User: The target is an Hpt domain-containing protein from Burkholderiales: MSTTSQNGQGFTFLDVERALDQVGDVAALHEMLDMLQDSLERDVPKIAALLAEGNVKSANRLLHALKGFIPIFCIDALCDHVTRVETFSKTASAEDVTPLYAVLRNDLEKLQSDIDHYMG

The starting nanobody, numbered sequentially along its chain, is: QVQLVESGGGLVQAEGSLRLSCLVSGDTSNVLAMGWYRQAPGKQREFVARINRDDLKRYADSVRGRFTISKDNSKKTLYLQMGSLQPEDTAVYYCRLSSSGTYWGQGTQVTVSS

Predicted complex (target, then binder):
Amino acid sequence: MSTTSQNGQGFTFLDVERALDQVGDVAALHEMLDMLQDSLERDVPKIAALLAEGNVKSANRLLHALKGFIPIFCIDALCDHVTRVETFSKTASAEDVTPLYAVLRNDLEKLQSDIDHYMG
Amino acid sequence: QVQLVESGGGLVQAEGSLRLSCLVSGDTSNVLAMGWYRQAPGKQREFVARINRDDLKRYADSVRGRFTISKDNSKKTLYLQMGSLQPEDTAVYYCRLSSSGTYWGQGTQVTVSS
Repeated sequence: MSTTSQNGQGFTFLDVERALDQVGDVAALHEMLDMLQDSLERDVPKIAALLAEGNVKSANRLLHALKGFIPIFCIDALCDHVTRVETFSKTASAEDVTPLYAVLRNDLEKLQSDIDHYMG
Repeated sequence: QVQLVESGGGLVQAEGSLRLSCLVSGDTSNVLAMGWYRQAPGKQREFVARINRDDLKRYADSVRGRFTISKDNSKKTLYLQMGSLQPEDTAVYYCRLSSSGTYWGQGTQVTVSS
């Protein structure tokens, strides 16, 4: 199912109006979104792999980076979700973080789809 | 500077197949990803498929299972294998490359007749 409205109203998590206000022009936004997508493609599965290895400290580092940069592009609901999982991962075991991250991962994958559809 | 040239478009009957090619020339250092978009008359350009430098692939829901994106780095060529084509696949197909900037090809017309 596609929600590819270019008016910023059909996306699940991408907030085009906020992103344009921050970045200033469409060409720059496209470049930044290409970089964000590259980072998500690398880090989303890597966080899962690190948790599977029991390496919650490294998973937290990647979650922390994500928490820092997605507010430029995303609605508050996703930013808050990232923050909750990141904060929990500071003190919780990989076993306890894993199911919470699985839910966050689904949302991050919807963001990736929003980006693909917006970039046309 | 990067240049993209699409080819392989044409007229095909419904349920048929086509293979699109996109030849990449120029400086290909720091390529993040390549992809295909399409634009039907009167519509906005829409996402079709993406492949990144690690061969991770994503597809629009409307083409998943019917189209396959691939690349051949030795030939500097991106491909889109299109199967089970339907009239709603009729569009100009554009190759896109992202690196330090965004590059588009000129497009190639695909027409699927019923």

All structures and binding effects discussed here are predictions, not measurements.

What does L32->G + R50->N do to the nanobody in the first trial?

Model: The modelled interaction gets much weaker. In the starting design, which remains the reference, CDR1's L32 rests against target D34, while CDR2's R50 lies along target Q37 and forms a salt bridge with E41. The variant cannot be placed reliably. Losing either leucine's bulk or arginine's charge could be responsible.

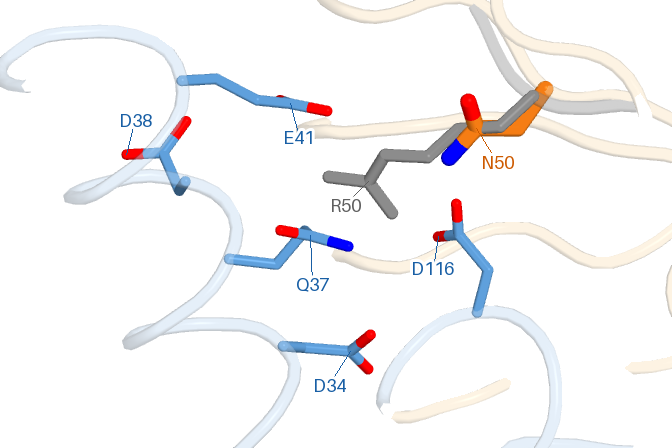
R50->N is overlaid on the reference pose near target Q37 and E41, with the old side chain gray, the new one orange and target residues blue. Each close-up shows one of several predicted models, with close polar atoms joined by dashes; some don't hold up in repeat predictions, and the text doesn't count them.

User: What about R96->K + S100->P + G101->A in CDR3?

Model: This greatly weakens the modelled interaction, leaving no dependable pose. Binder R96 pairs with target D34 and leans on M119; binder S100 only grazes target E31, and G101 has no stable partner. Lysine keeps the charge but may miss arginine's geometry, while proline and alanine could restrict the loop.

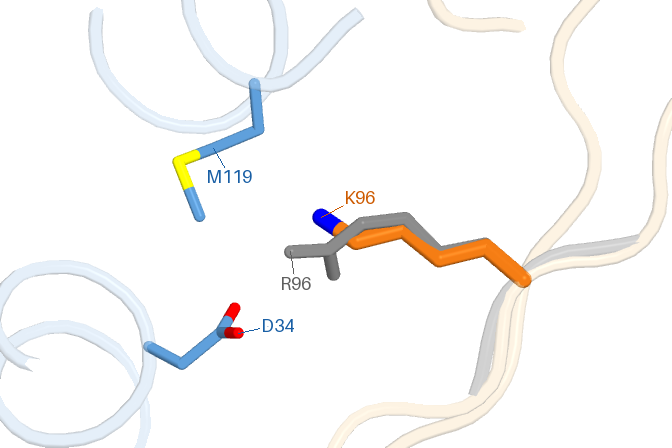
R96->K is shown on the reference pose beside target D34 and M119.

User: How does R53->Y + S98->D fare?

Model: Predicted binding is far weaker, and the new contacts are uncertain. Tyrosine cannot keep binder R53's salt bridge to target D38. Binder S98 sits against target D34, so an aspartate there plausibly adds repulsion.

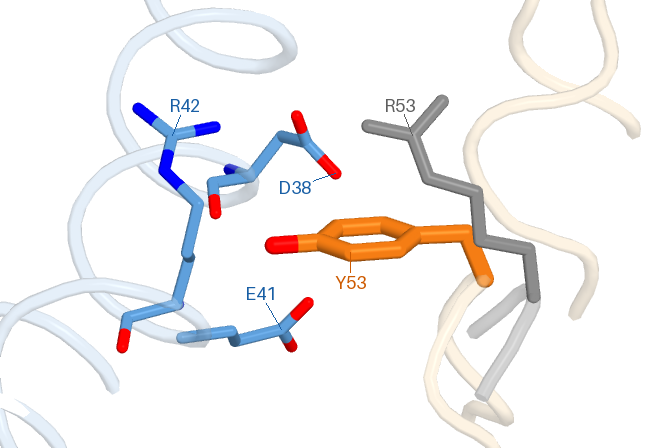
R53->Y is laid onto the reference pose near target D38, E41 and R42.

User: And R53->Y + L56->F, both in CDR2?

Model: The modelled interaction is much weaker, and the nanobody sits differently. Binder R53 pairs with target D38, close to the like-charged R42, whereas Y53 meets target S39, A65 and F69 and hydrogen-bonds to D43. Binder position 56 moves from target E41 to R42. The aromatic rings may suit the original polar site poorly.

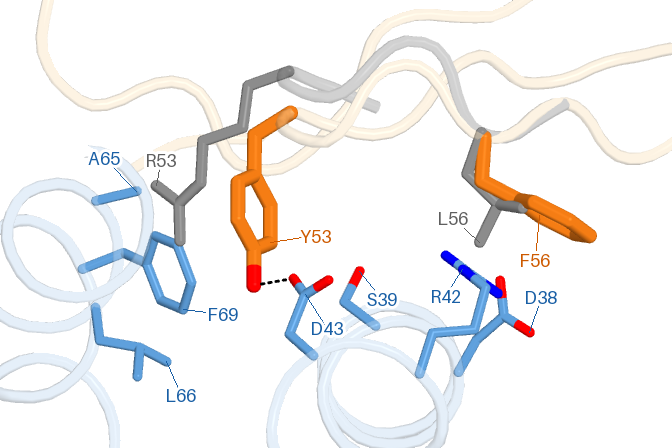
R53->Y + L56->F appears near target S39, R42, D43 and F69, with the old binder laid onto the new pose.

User: What happens with R50->Y + G101->S?

Model: A large weakening is predicted, with no trustworthy placement. Binder G101 has no regular partner, so losing R50's salt bridge to target E41 is the likelier cause, although the paired substitutions cannot establish that.

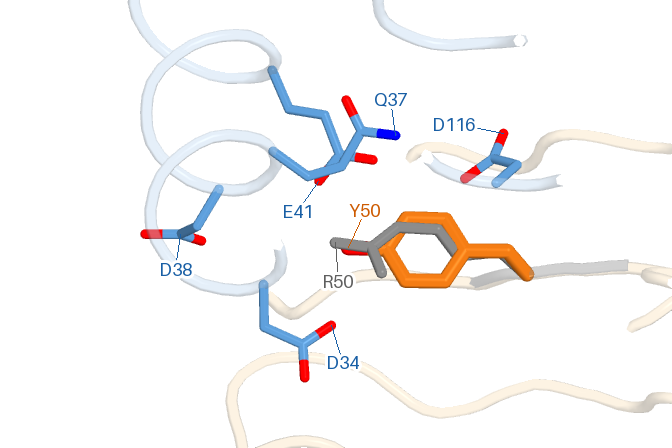
R50->Y is overlaid on the reference pose among target D34, Q37, D38 and E41.

User: What does L32->K + R58->S do?

Model: It makes the modelled interaction much weaker and the pose unclear. CDR2's R58 lies against target Q37 and bridges the acidic E41 and D116, a span that short, neutral serine cannot cover. Lysine might seem suited to L32's neighbour, target D34, but does not rescue this pair.

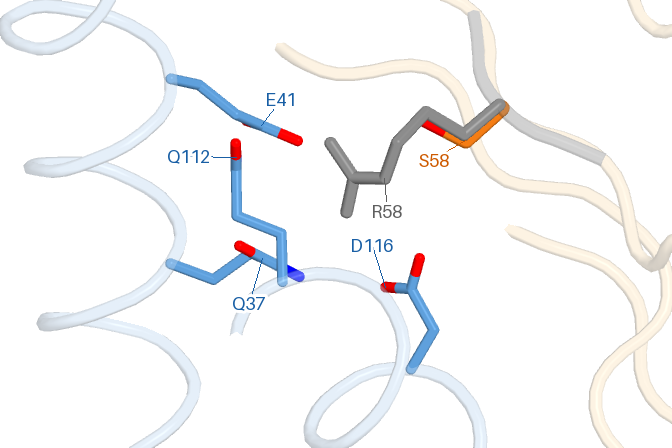
R58->S is shown on the reference pose with target Q37, E41, Q112 and D116.

User: How about D54->E + S100->R?

Model: The modelled interaction gets stronger, and this becomes the reference. CDR2's D54 has no lasting contact, but E54 forms a salt bridge with target R42, probably because its extra methylene provides the reach. Binder S100's faint touch on target E31 gives way to an R100 without a consistent partner. The contacts point toward E54, though neither substitution is tried alone.

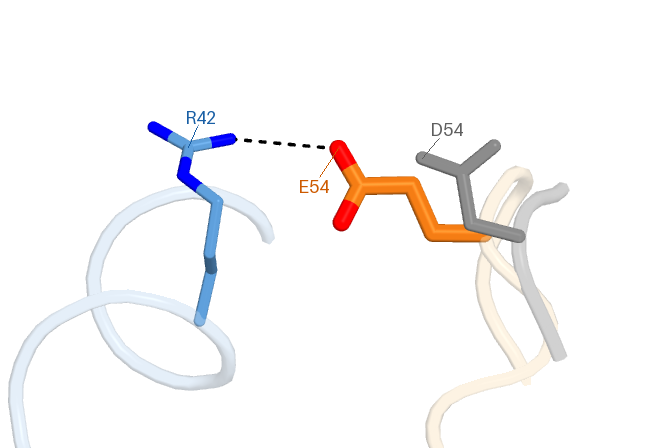
D54->E appears beside target R42, with the old binder laid onto the new pose.

User: From there, what does E54->K + R96->M give?

Model: A much weaker modelled interaction, with no reliable pose. Lysine puts a positive charge where binder E54 pairs with the positive target R42. Methionine might preserve binder R96's packing against target M119, but cannot replace its salt bridge to D34.

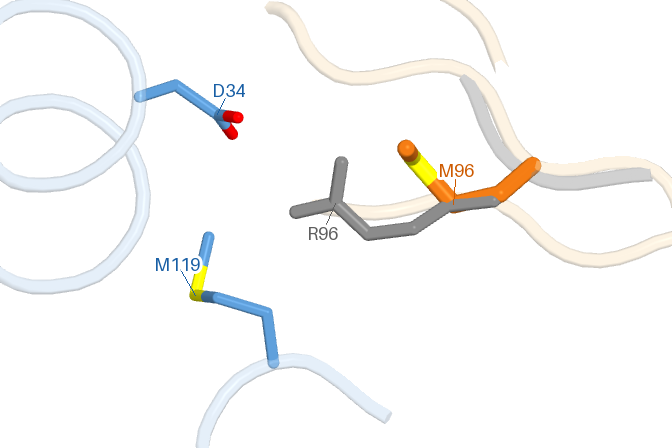
R96->M is laid onto the reference pose near target D34 and M119.

User: And L32->K + S98->Y?

Model: Predicted binding weakens sharply, and the variant's placement is unresolved. In this reference, binder L32 nestles against target E31 and M35, and binder S98 hydrogen-bonds to target D34. Lysine may pack less well beside the methionine, and tyrosine may crowd the space serine occupies.

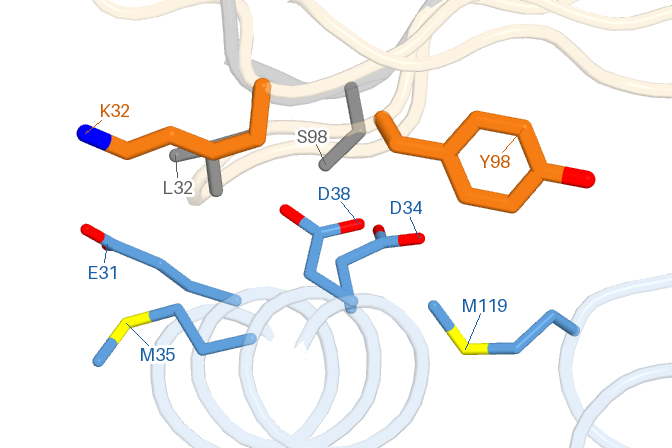
L32->K + S98->Y is overlaid on the reference pose near target E31, D34 and M35.

User: What comes of L32->I + R53->S?

Model: This pair strengthens the modelled interaction and is carried forward. Binder I32 keeps leucine's contacts with target E31 and M35 and adds D34, suggesting that its branching fits better. Binder R53 no longer holds a steady contact in the reference, and S53 just brushes target D38. Removing that arginine may therefore cost little and ease repulsion near target R42.

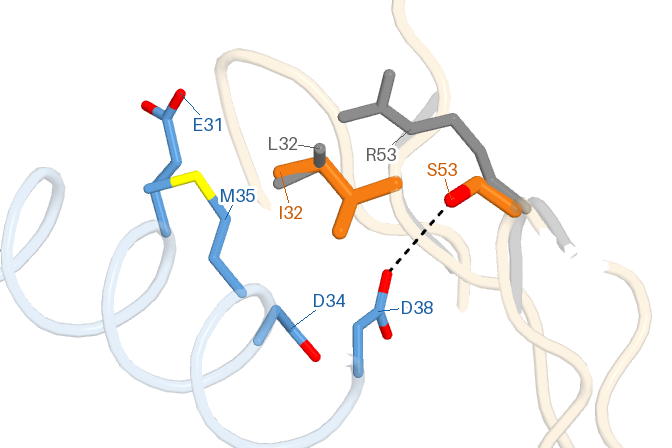
L32->I + R53->S is shown with target E31, D34, M35 and D38.

User: How does N30->G + L56->I + S98->G compare?

Model: The modelled interaction gets stronger, so all three join the reference. Position 30 in CDR1 has no stable contact either way. Binder I56 retains leucine's packing against target R42 and adds E41. Binder G98 gives up serine's hydrogen bond to target D34 and hardly reaches it. Further along CDR3, however, G101 gains a backbone-to-backbone hydrogen bond with target A27, and T102 hydrogen-bonds to target H30. Glycine may let the loop settle differently, but the individual contributions are unknown.

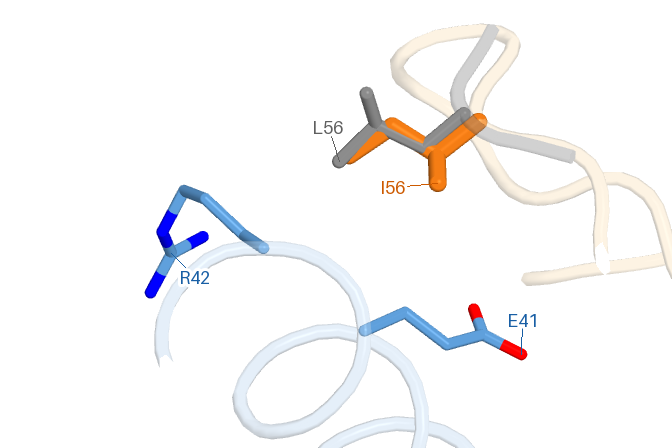
L56->I is shown beside target E41 and R42.

User: What is the effect of S99->G + T102->N?

Model: The modelled interaction gets weaker, so the reference stands. Binder S99 skims target E31 and D34, while G99 makes a backbone hydrogen bond to D34; binder N102 keeps the bond to target H30. Binder R45 gains contact with target G120, and binder N52 adds contacts with target D38 and E41. Possibly outweighing these gains, binder I32 loses target E31, R50 loses its salt bridge to target D38, and G101 loses its bond to target A27.

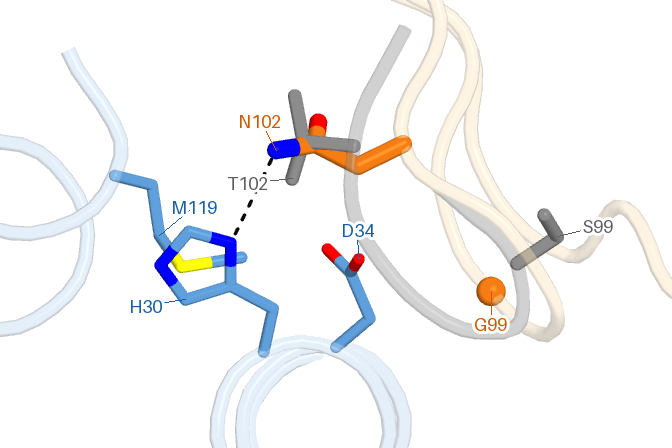
S99->G + T102->N appears with target H30, D34 and M119.

User: What about R58->K + G98->A + T102->S?

Model: Predicted binding becomes far weaker, with no credible pose. Lysine may not span target E41 and D116 as binder R58 does, alanine may constrain the loop near target D34, and serine may hold target H30 less well than threonine. Even conservative substitutions can be costly together.

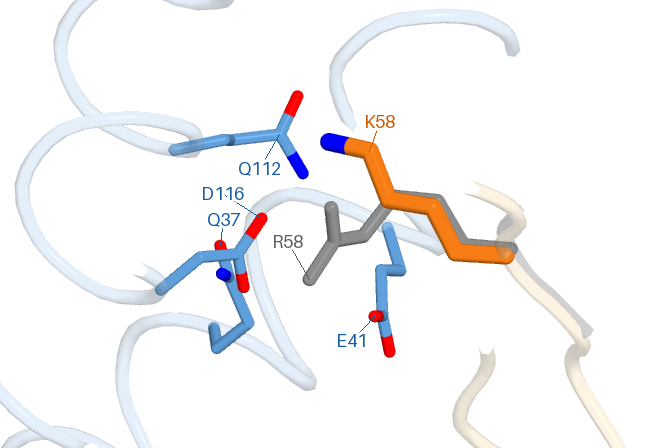
R58->K is laid onto the reference pose near target Q37, E41 and D116.

User: And N52->L + S53->D + R100->F?

Model: The modelled interaction weakens greatly, and no clear placement emerges. Leucine cannot reproduce binder N52's hydrogen bond to target E41, and D53 would bring negative charge near target D38. Binder R100 now has a salt bridge to target E31 in the reference, which phenylalanine cannot make.

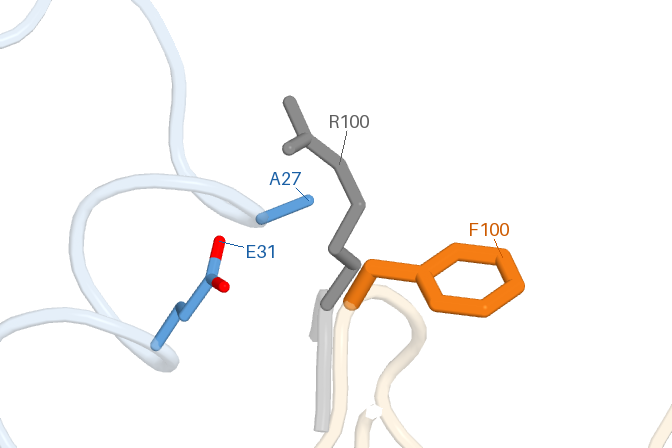
R100->F is overlaid on the reference pose beside target A27 and E31.

User: How does I32->D + E54->Q + S99->N turn out?

Model: The result is a weaker modelled interaction. Binder D32 loses isoleucine's packing against target E31, D34 and M35, plausibly repelled by the acids. Neutral Q54 only grazes target R42 where E54 forms a salt bridge. Binder N99 retains just a light touch on target E31, and G101's bond to target A27 disappears.

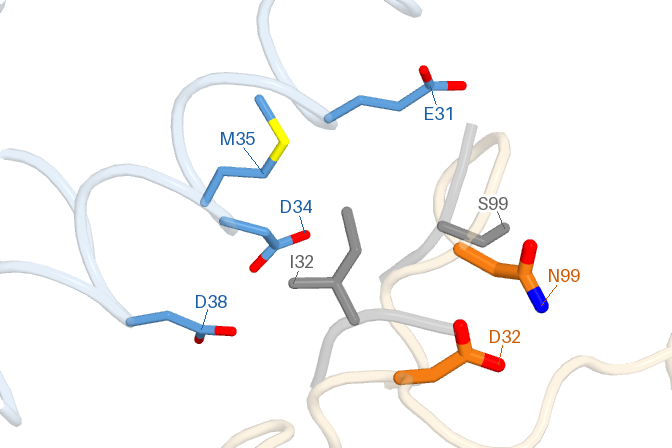
I32->D + S99->N is shown near target E31, D34, M35 and D38.

User: What does R50->K + R96->I + G98->L do?

Model: It leaves the modelled interaction much weaker and the pose undetermined. In the reference, binder R50 bridges target D34, D38 and E41, a network lysine may struggle to match. Isoleucine removes binder R96's charge beside target D34, and leucine at 98 could crowd the same spot.

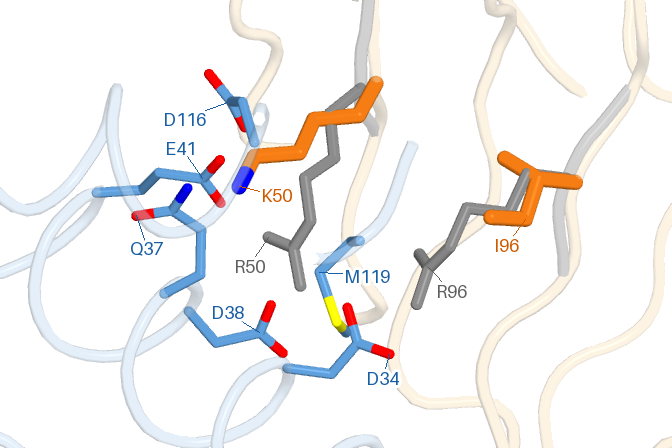
R50->K + R96->I is laid onto the reference pose near target D34, D38, E41 and M119.

User: Which design is best overall?

Model: The one carrying N30->G + L32->I + R53->S + D54->E + L56->I + S98->G + S100->R. Its modelled interaction is much stronger than the starting design's, and its interface is predicted with confidence.

Its sequence is: QVQLVESGGGLVQAEGSLRLSCLVSGDTSGVIAMGWYRQAPGKQREFVARINSEDIKRYADSVRGRFTISKDNSKKTLYLQMGSLQPEDTAVYYCRLGSRGTYWGQGTQVTVSS

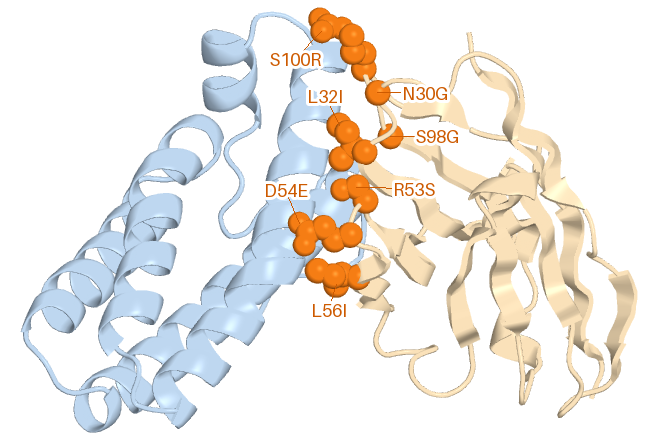
The whole final complex shows the target in pale blue and the binder in pale orange, with side chains that differ from the start as orange spheres.

User: What does this target want from a binder?

Model: The predictions favor arginines facing its acidic helical surface: binder R50 at target D34, D38 and E41, R58 at target E41 and D116, R96 at target D34, and R100 at target E31. The positive target R42 suits a glutamate at binder position 54.

Around these charges, they favor isoleucines for packing at binder positions 32 and 56, a small neutral residue at 53, and glycine at 98. Hydrogen bonds from binder N52, G101 and T102 reach target E41, A27 and H30, respectively, while framework Y37, F47 and W104 cover the patch around target D116 and G120.

They disfavor variants that replace binder R50, R58 or R96, even with lysine, or that put a charge at 32, tyrosine at 53, or acid or bulk at 98. Every trial combines substitutions, so these preferences for individual positions remain inferences.